Biochemist: The target is peptidyl-tRNA hydrolase from Thermoplasma acidophilum: MVKKMVIAVRKDLDMGKGKIAAQVAHAAVTCAIRSMKINRDVFNEWYDEGQRKIVVKVNDLDEIMEIKRMADSMGIVNEIVQDRGYTQVEPGTITCIGLGPDEEEKLDKITGKYKLL

The starting nanobody is: QVQLVESGGGMVQPGGSLRLSCAASGFMFKYYPMSWVRRAPGKGPEWVSVIYTGEGKTSYADSVEGRFTISRDNAKNTLYLQMNSLKPEDTALYYCARSQGYRKGGDFDYWGQGTQVTVSS

Backbone model:
Amino acid sequence: MVKKMVIAVRKDLDMGKGKIAAQVAHAAVTCAIRSMKINRDVFNEWYDEGQRKIVVKVNDLDEIMEIKRMADSMGIVNEIVQDRGYTQVEPGTITCIGLGPDEEEKLDKITGKYKLL
Amino acid sequence: QVQLVESGGGMVQPGGSLRLSCAASGFMFKYYPMSWVRRAPGKGPEWVSVIYTGEGKTSYADSVEGRFTISRDNAKNTLYLQMNSLKPEDTALYYCARSQGYRKGGDFDYWGQGTQVTVSS
């Protein structure tokens, strides 16, 4: 079975390309570390096969939360990323969610409807 | 289904206090910024206060700063507004509102029914 990781990024935040790249990287690292601990066989296959990653875009925080709800219900490793982007009053902003690595078919049921970034 | 239900309004004299509550359901409450918004008779909506996620930072309209305190209890899915030193100009219908983002200016997507606060002698 083909394994991949999917990162879903909010497009409503007007992040620049560098910020997006950093947030996606954060999600990928956190998901990979978690999978090494609790889903090791899937992680090893994904890692040895080239660490395929797909980045999709979502409209808003509601879509991030729906992705999380579905991933949780299917037992898929998932990690929300909060950017600590900084001003004196700025709150932690949820920017993206990483899923997997896991079976491509399982991930497609959650994220197949979203367009590539 | 997102539901927001406000309570705790009533009639008080100037200088009095009230505590408003908003019971939230149908969404992962702790991940959303939450606001209080009020509508005085004959006026449009006025943003009152926001509490963000993460570190729980807050912000207030100038007209209420120092008198009102917003707070949340994520374990109970409840938003609060403690209103002290109430003035007649605080008379309004108070709404609990949910936001999608961290931009100021209140892109509110869901509102409760409101709870009436009336300040008069």
């Amino acid at each position: 079975m083909v394994k991949k990781m999917v990162i879903a990024v909010r497009k409503d935040l007007d992040m620049g390309k560098g910020k997006i790249a950093a947030q996606v990287a954060h999600a990928a690292v956190t998901c990979a570390i978690r999978s090494m601990k609790i889903n090791r066989d899937v992680f090893n296959e994904w890692y040895d096969e080239g660490q395929r990653k797909i980045v999709v875009k979502v409209n808003d925080l509601d879509e991030i939360m729906e992705i999380k709800r579905m991933a949780d219900s299917m037992g898929i490793v998932n990690e929300i990323v909060q950017d600590r982007g900084y001003t004196q009053v700025e709150p932690g902003t949820i920017t993206c969610i990483g899923l997997g690595p896991d079976e491509e078919e399982k991930l497609d049921k959650i994220t197949g409807k979203y367009k590539l970034l | 289904q997102v539901q927001l239900v406000e309570s705790g309004g009533g009639m008080v004299q100037p200088g009095g206090s009230l505590r408003l509550s908003c019971a939230a359901s149908g969404f992962m409450f702790k991940y959303y910024p939450m606001s209080w918004v009020r509508r005085a008779p004959g006026k449009g909506p006025e943003w009152v206060s926001v509490i963000y996620t993460g570190e729980g930072k807050t912000s207030y309209a100038d007209s209420v700063e120092g008198r009102f305190t917003i707070s949340r209890d994520n374990a109970k899915n409840t938003l609060y507004l403690q209103m002290n030193s109430l003035k007649p100009e605080d008379t309004a219908l108070y709404y609990c509102a949910r936001s999608q983002g961290y931009r100021k200016g209140g892109d509110f997507d869901y509102w409760g029914q409101g709870t009436q606060v009336t300040v008069s002698s």

Every structure here, and every gain, loss or tie in binding, is a computational estimate rather than a measurement.

The first mutant is P33F/G54L, in the binder's CDR1 and CDR2, numbering each chain sequentially. How does it bind compared with the start?

Structural biologist: The start cannot be placed reliably on the target, so its contacts are unknown. The mutant is predicted to bind far more tightly and becomes the current lead. F33 rests against target E90, P91, G92 and T93, and L54 against target R84, P91 and G92. The larger hydrophobic side chains probably supply missing surface, though neither can be credited alone.

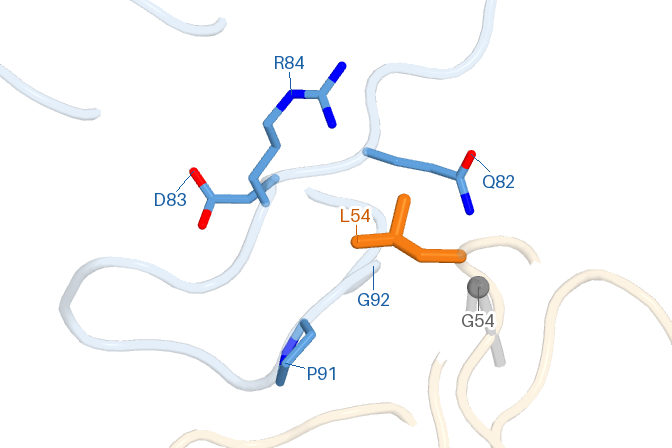
G54L near target R84, P91 and G92, with the old side chain gray, the new one orange and target residues blue. These views use one predicted model apiece and draw its polar contacts as dashes; the text follows the consensus of the predictions, so the two can differ.

Biochemist: In CDR2, T53 hydrogen-bonds to the target's Q82 and G92 backbone. Does T53A reduce affinity?

Structural biologist: No, predicted affinity stays about the same, and T53 remains. Alanine only grazes target Q82, suggesting that those bonds contribute little overall.

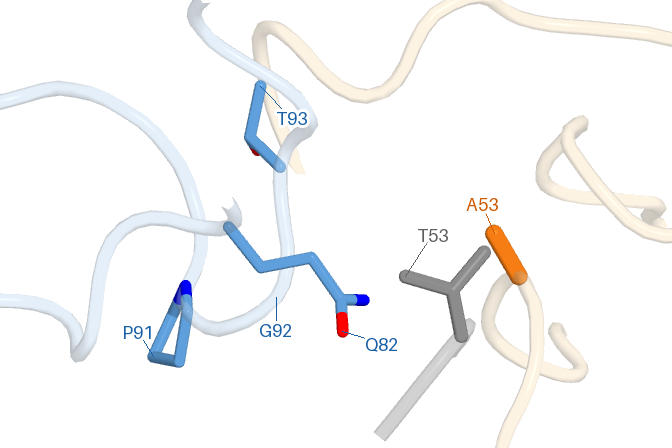
T53A beside target Q82 and G92.

Biochemist: Its neighbor Y52 lies against target E90 and P91, hydrogen-bonding to the glutamate. What happens to binding with Y52V?

Structural biologist: It is expected to stay put, so the current lead stands. Valine touches target G92 instead, and a new salt bridge from binder E55 to target R84 may offset the losses.

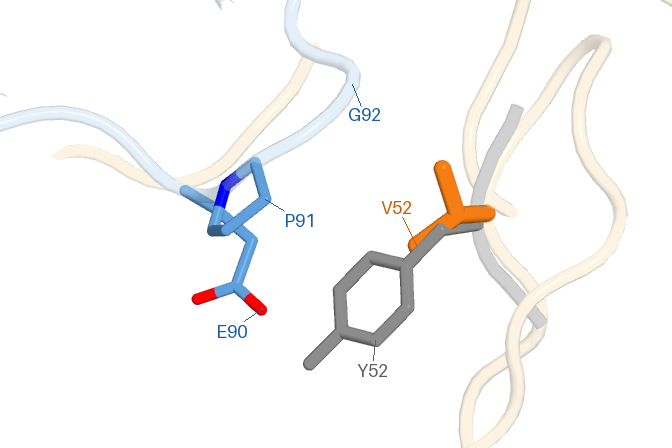
Y52V with target E90, P91 and G92.

Biochemist: In CDR1, Y31 contacts target M65, K68 and I94, while binder L54 meets target R84, P91 and G92. Does Y31I/L54M bind more tightly than the current lead?

Structural biologist: No, predicted binding is far weaker, and both mutations are dropped. No dependable pose emerges, so contacts cannot show which is responsible.

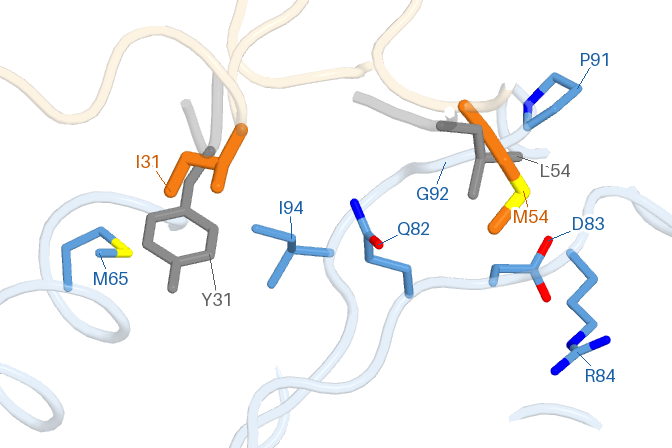
Y31I/L54M with target M65, R84, P91 and I94.

Biochemist: In CDR3, Y102 touches and hydrogen-bonds to target D12. Would you keep Y102R or drop it?

Structural biologist: Keep it; predicted binding improves, making this the current lead. Arginine lies against target D12 and bonds to its backbone, while binder K104 gains contact with target E90. A positive charge probably suits this acidic spot.

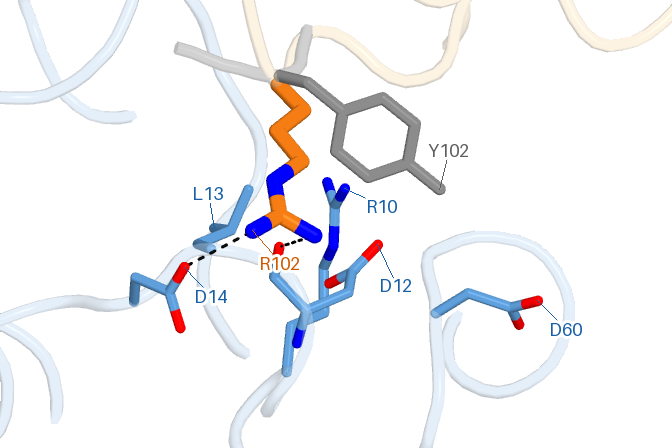
Y102R near target R10, D12 and L13.

Biochemist: Back to binder T53, with its bonds to target Q82 and G92. True or false: T53H binds less tightly than the current lead.

Structural biologist: False; computed binding is roughly equal, so threonine stays. Histidine preserves both bonds and adds packing against target Q82, G92 and I94, yet the position seems fairly indifferent to side-chain size.

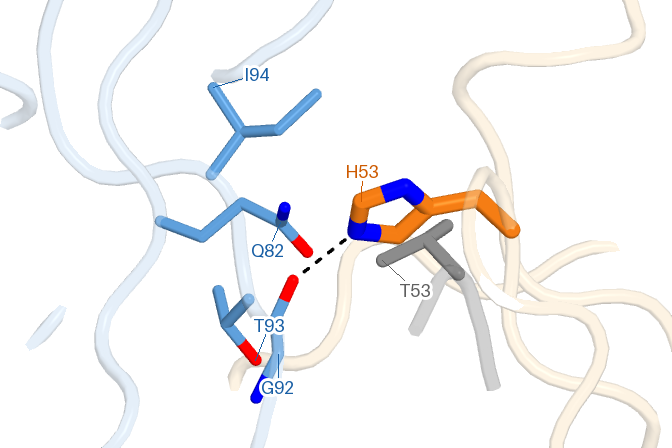
T53H among target Q82, G92 and I94.

Biochemist: Binder R102 touches target D12 and bonds to its backbone. Describe how R102K compares.

Structural biologist: It is modelled to bind much as the current lead does, and arginine is retained. Lysine forms a salt bridge with target D12, so either positive side chain appears adequate in this setting.

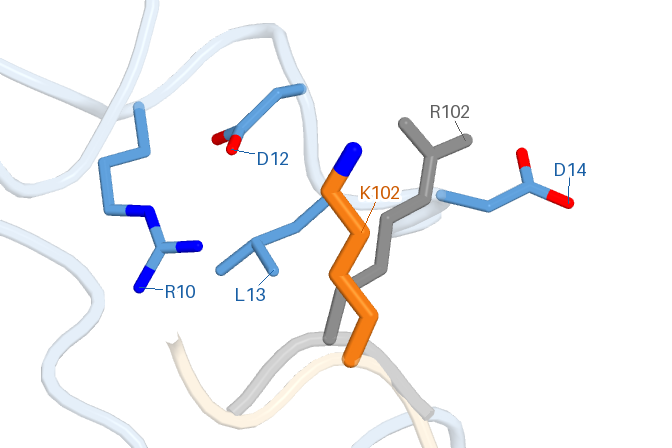
R102K beside target D12 and L13.

Biochemist: Binder F33 now sits against target E90, G92 and T93. Does F33S reduce affinity?

Structural biologist: No, it raises predicted affinity, and this mutant becomes the current lead. Serine hydrogen-bonds to target E90, as do binder S99 and the G101 backbone, although binder Y52 and T53 lose hydrogen bonds. Removing the ring may let the glutamate settle into a better polar network.

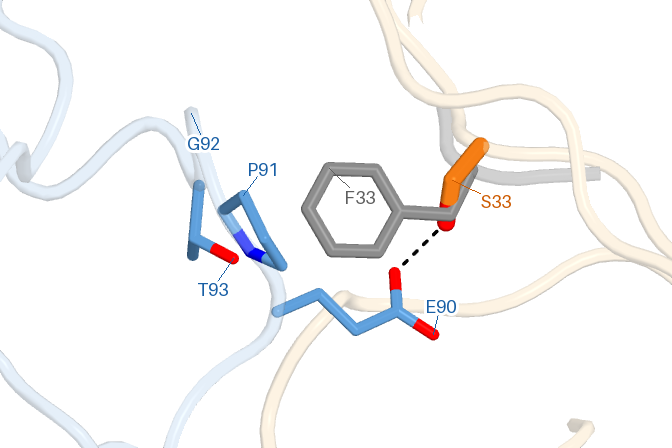
F33S with target E90, G92 and T93.

Biochemist: In CDR3, Q100 leans on target L61 and hydrogen-bonds to that residue's backbone and to target D62. Its own backbone bonds to target R10. What happens with Q100H?

Structural biologist: Binding is expected to go down, so glutamine stays. Histidine retains the backbone bond and touches target D60, L61 and D62, but makes neither side-chain hydrogen bond. Its ring probably cannot reproduce the geometry of glutamine's amide.

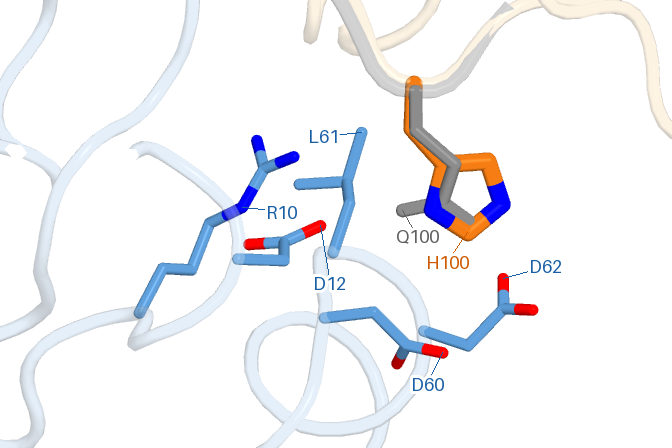
Q100H near target R10, L61 and D62.

Biochemist: Binder S33 hydrogen-bonds to target E90. Does S33K bind more tightly than the current lead?

Structural biologist: No, modelled binding is far weaker, and serine remains. Lysine does form a salt bridge with target E90, but binder Y31, Y52 and L54 lose contact with target I80, P91 and Q82, respectively. Accommodating a long, charged side chain may cost more than the ion pair returns.

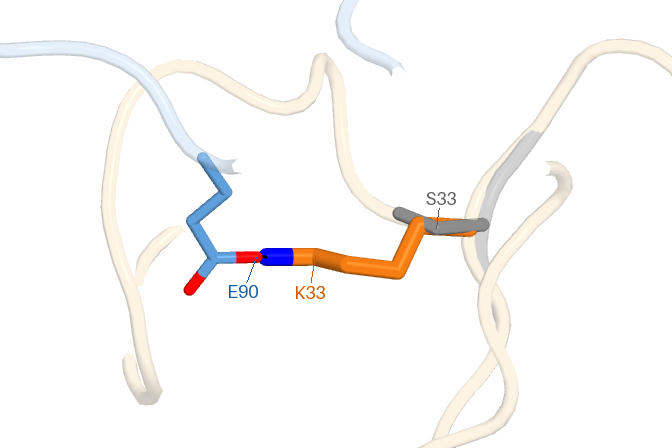
S33K beside target E90.

Biochemist: Binder Y31 now nestles against target M65, K68, I80 and I94. Would you keep or drop Y31I alone?

Structural biologist: Drop it; predicted binding suffers greatly, with no reliable placement on the target. Short, branched isoleucine probably cannot span this largely hydrophobic patch as tyrosine does. That could account for the Y31I/L54M result, leaving L54M's own effect unknown.

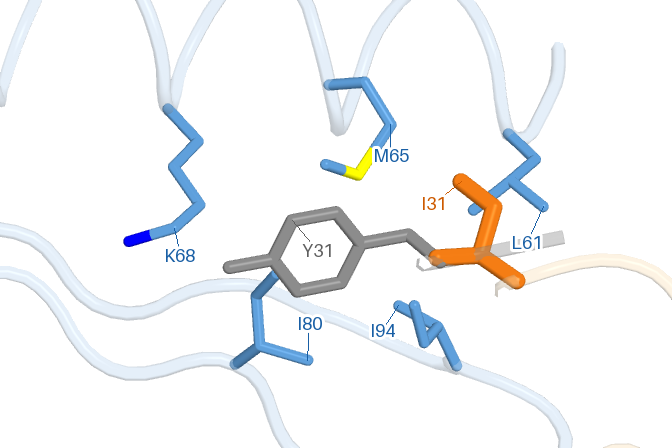
Y31I with target M65, K68, I80 and I94.

Biochemist: Binder Y52 still rests on target E90 and P91. True or false: Y52W binds less tightly.

Structural biologist: Probably true, though the prediction is uncertain, and tyrosine stays. Tryptophan touches the same target residues, so the contacts offer no clear explanation.

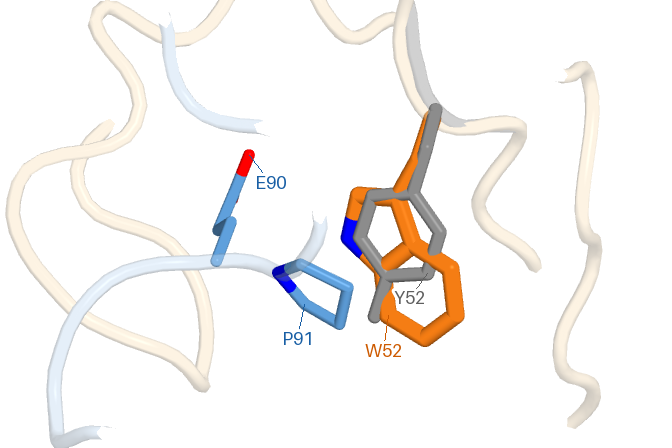
Y52W next to target E90 and P91.

Biochemist: In CDR3, R98 forms a salt bridge with target D62, while R103 only brushes target Q88, V89 and E90. How does R98H/R103V compare with the current lead?

Structural biologist: It is predicted to bind far more weakly, without a trustworthy pose, and is set aside. Losing the salt bridge is a plausible cause, since histidine is shorter and mostly neutral. However, both mutations remove positive charge near acidic target residues, and their effects cannot be separated.

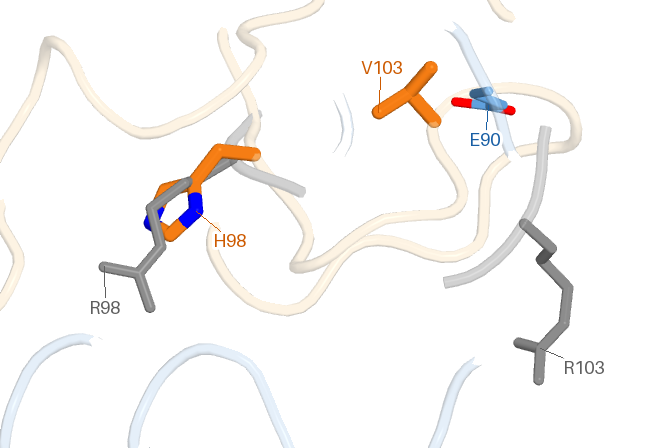
R98H/R103V near target E90, with the old binder laid onto the new pose.

Biochemist: Also in CDR3, G101 uses its backbone to hydrogen-bond to the target's T93 and E90 backbone. Does G101K reduce affinity?

Structural biologist: Yes, computed affinity falls sharply, so glycine is kept. Lysine merely skims target R10, D12 and E90. The backbone bonds disappear, as does the bond from binder S33 to target E90. A side chain here probably keeps the loop from approaching closely.

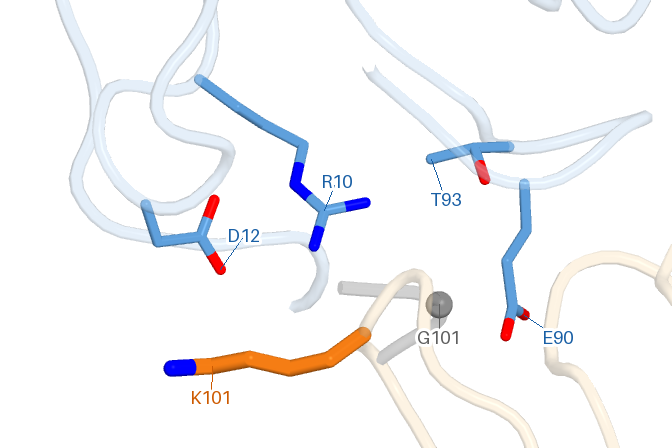
G101K with target R10, D12, E90 and T93.

Biochemist: Binder Q100 reaches target L61 and D62 with its side chain, and target R10 with its backbone. What happens with Q100N?

Structural biologist: Predicted binding goes down, and the current lead is unchanged. Of those contacts, asparagine retains only the bond to target R10. It carries the same amide on a shorter stalk, so together with histidine it suggests that both reach and geometry matter.

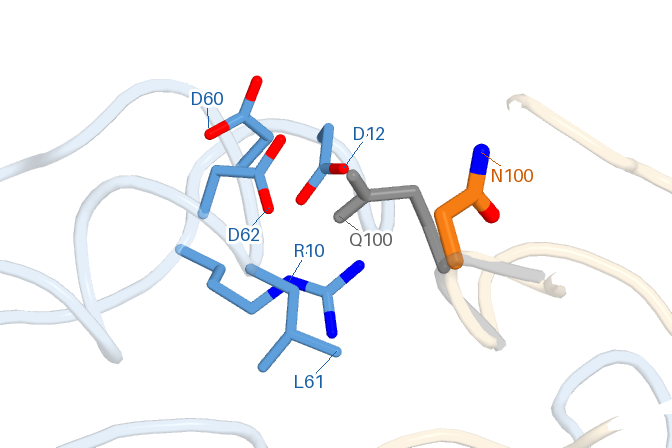
Q100N beside target R10, L61 and D62.

Biochemist: Binder Y31 covers target M65, K68, I80 and I94. Binder R102 now touches target L13 and forms a salt bridge with target D12, close to the target's positive R10. Does Y31L/R102K bind more tightly?

Structural biologist: No, it is computed to bind far more weakly and is discarded. There is no credible pose to inspect. Given Y31I, I suspect the loss of the aromatic ring, but this pair does not isolate it.

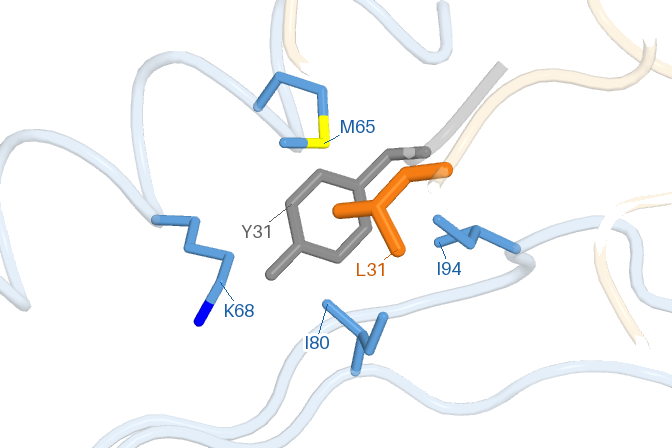
Y31L with target M65, K68, I80 and I94.

Biochemist: And R102K alone, replacing that arginine against target D12 and L13 in the current lead: keep it or drop it?

Structural biologist: Drop it; predicted binding probably suffers. Lysine still touches both residues but lacks the salt bridge. It made that bridge and matched arginine when the binder carried F33, so arginine's reach may matter more alongside S33. This uncertain decline also points to Y31L as the main liability in the pair.

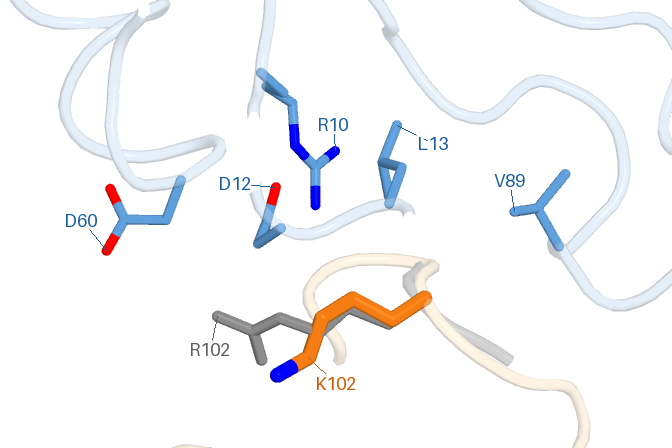
R102K near target R10, D12 and L13.

Biochemist: Which design comes out best overall?

Structural biologist: The one carrying P33S/G54L/Y102R relative to the start. It has a confidently modelled interface and is predicted to bind far better than the starting nanobody.

Its sequence is: QVQLVESGGGMVQPGGSLRLSCAASGFMFKYYSMSWVRRAPGKGPEWVSVIYTLEGKTSYADSVEGRFTISRDNAKNTLYLQMNSLKPEDTALYYCARSQGRRKGGDFDYWGQGTQVTVSS

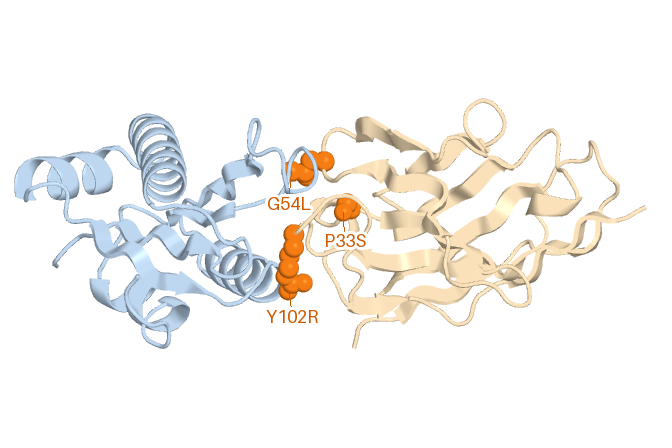
The final complex, with the target pale blue, the binder pale orange and the side chains changed by P33S/G54L/Y102R as orange spheres.

Biochemist: What does this target want from a binder?

Structural biologist: The predictions favor aromatic packing combined with well-placed polar groups. In CDR1, that means Y31 across target M65, K68, I80 and I94, and a small hydrogen-bonding serine at 33 facing target E90. Binder Y32 also contacts target L61, D62 and M65, though no mutant probes it.

In CDR3, they favor glutamine at 100 to reach target L61 and D62, glycine at 101 to bring the backbone against target E90 and T93, and a positive residue at 102, probably best arginine, beside target D12. Binder R98, paired with target D62, looks worth preserving, although it is only changed together with R103.

CDR2 appears more forgiving. In the settings examined, position 53 accepts alanine or histidine, and 52 accepts valine but probably not tryptophan. Binder L54 rests on target Q82, with its individual contribution unresolved.

The predictions argue against aliphatic replacements at binder position 31, lysine at 33 or 101, histidine or asparagine at 100, and giving up the arginines at 98 and 103 together.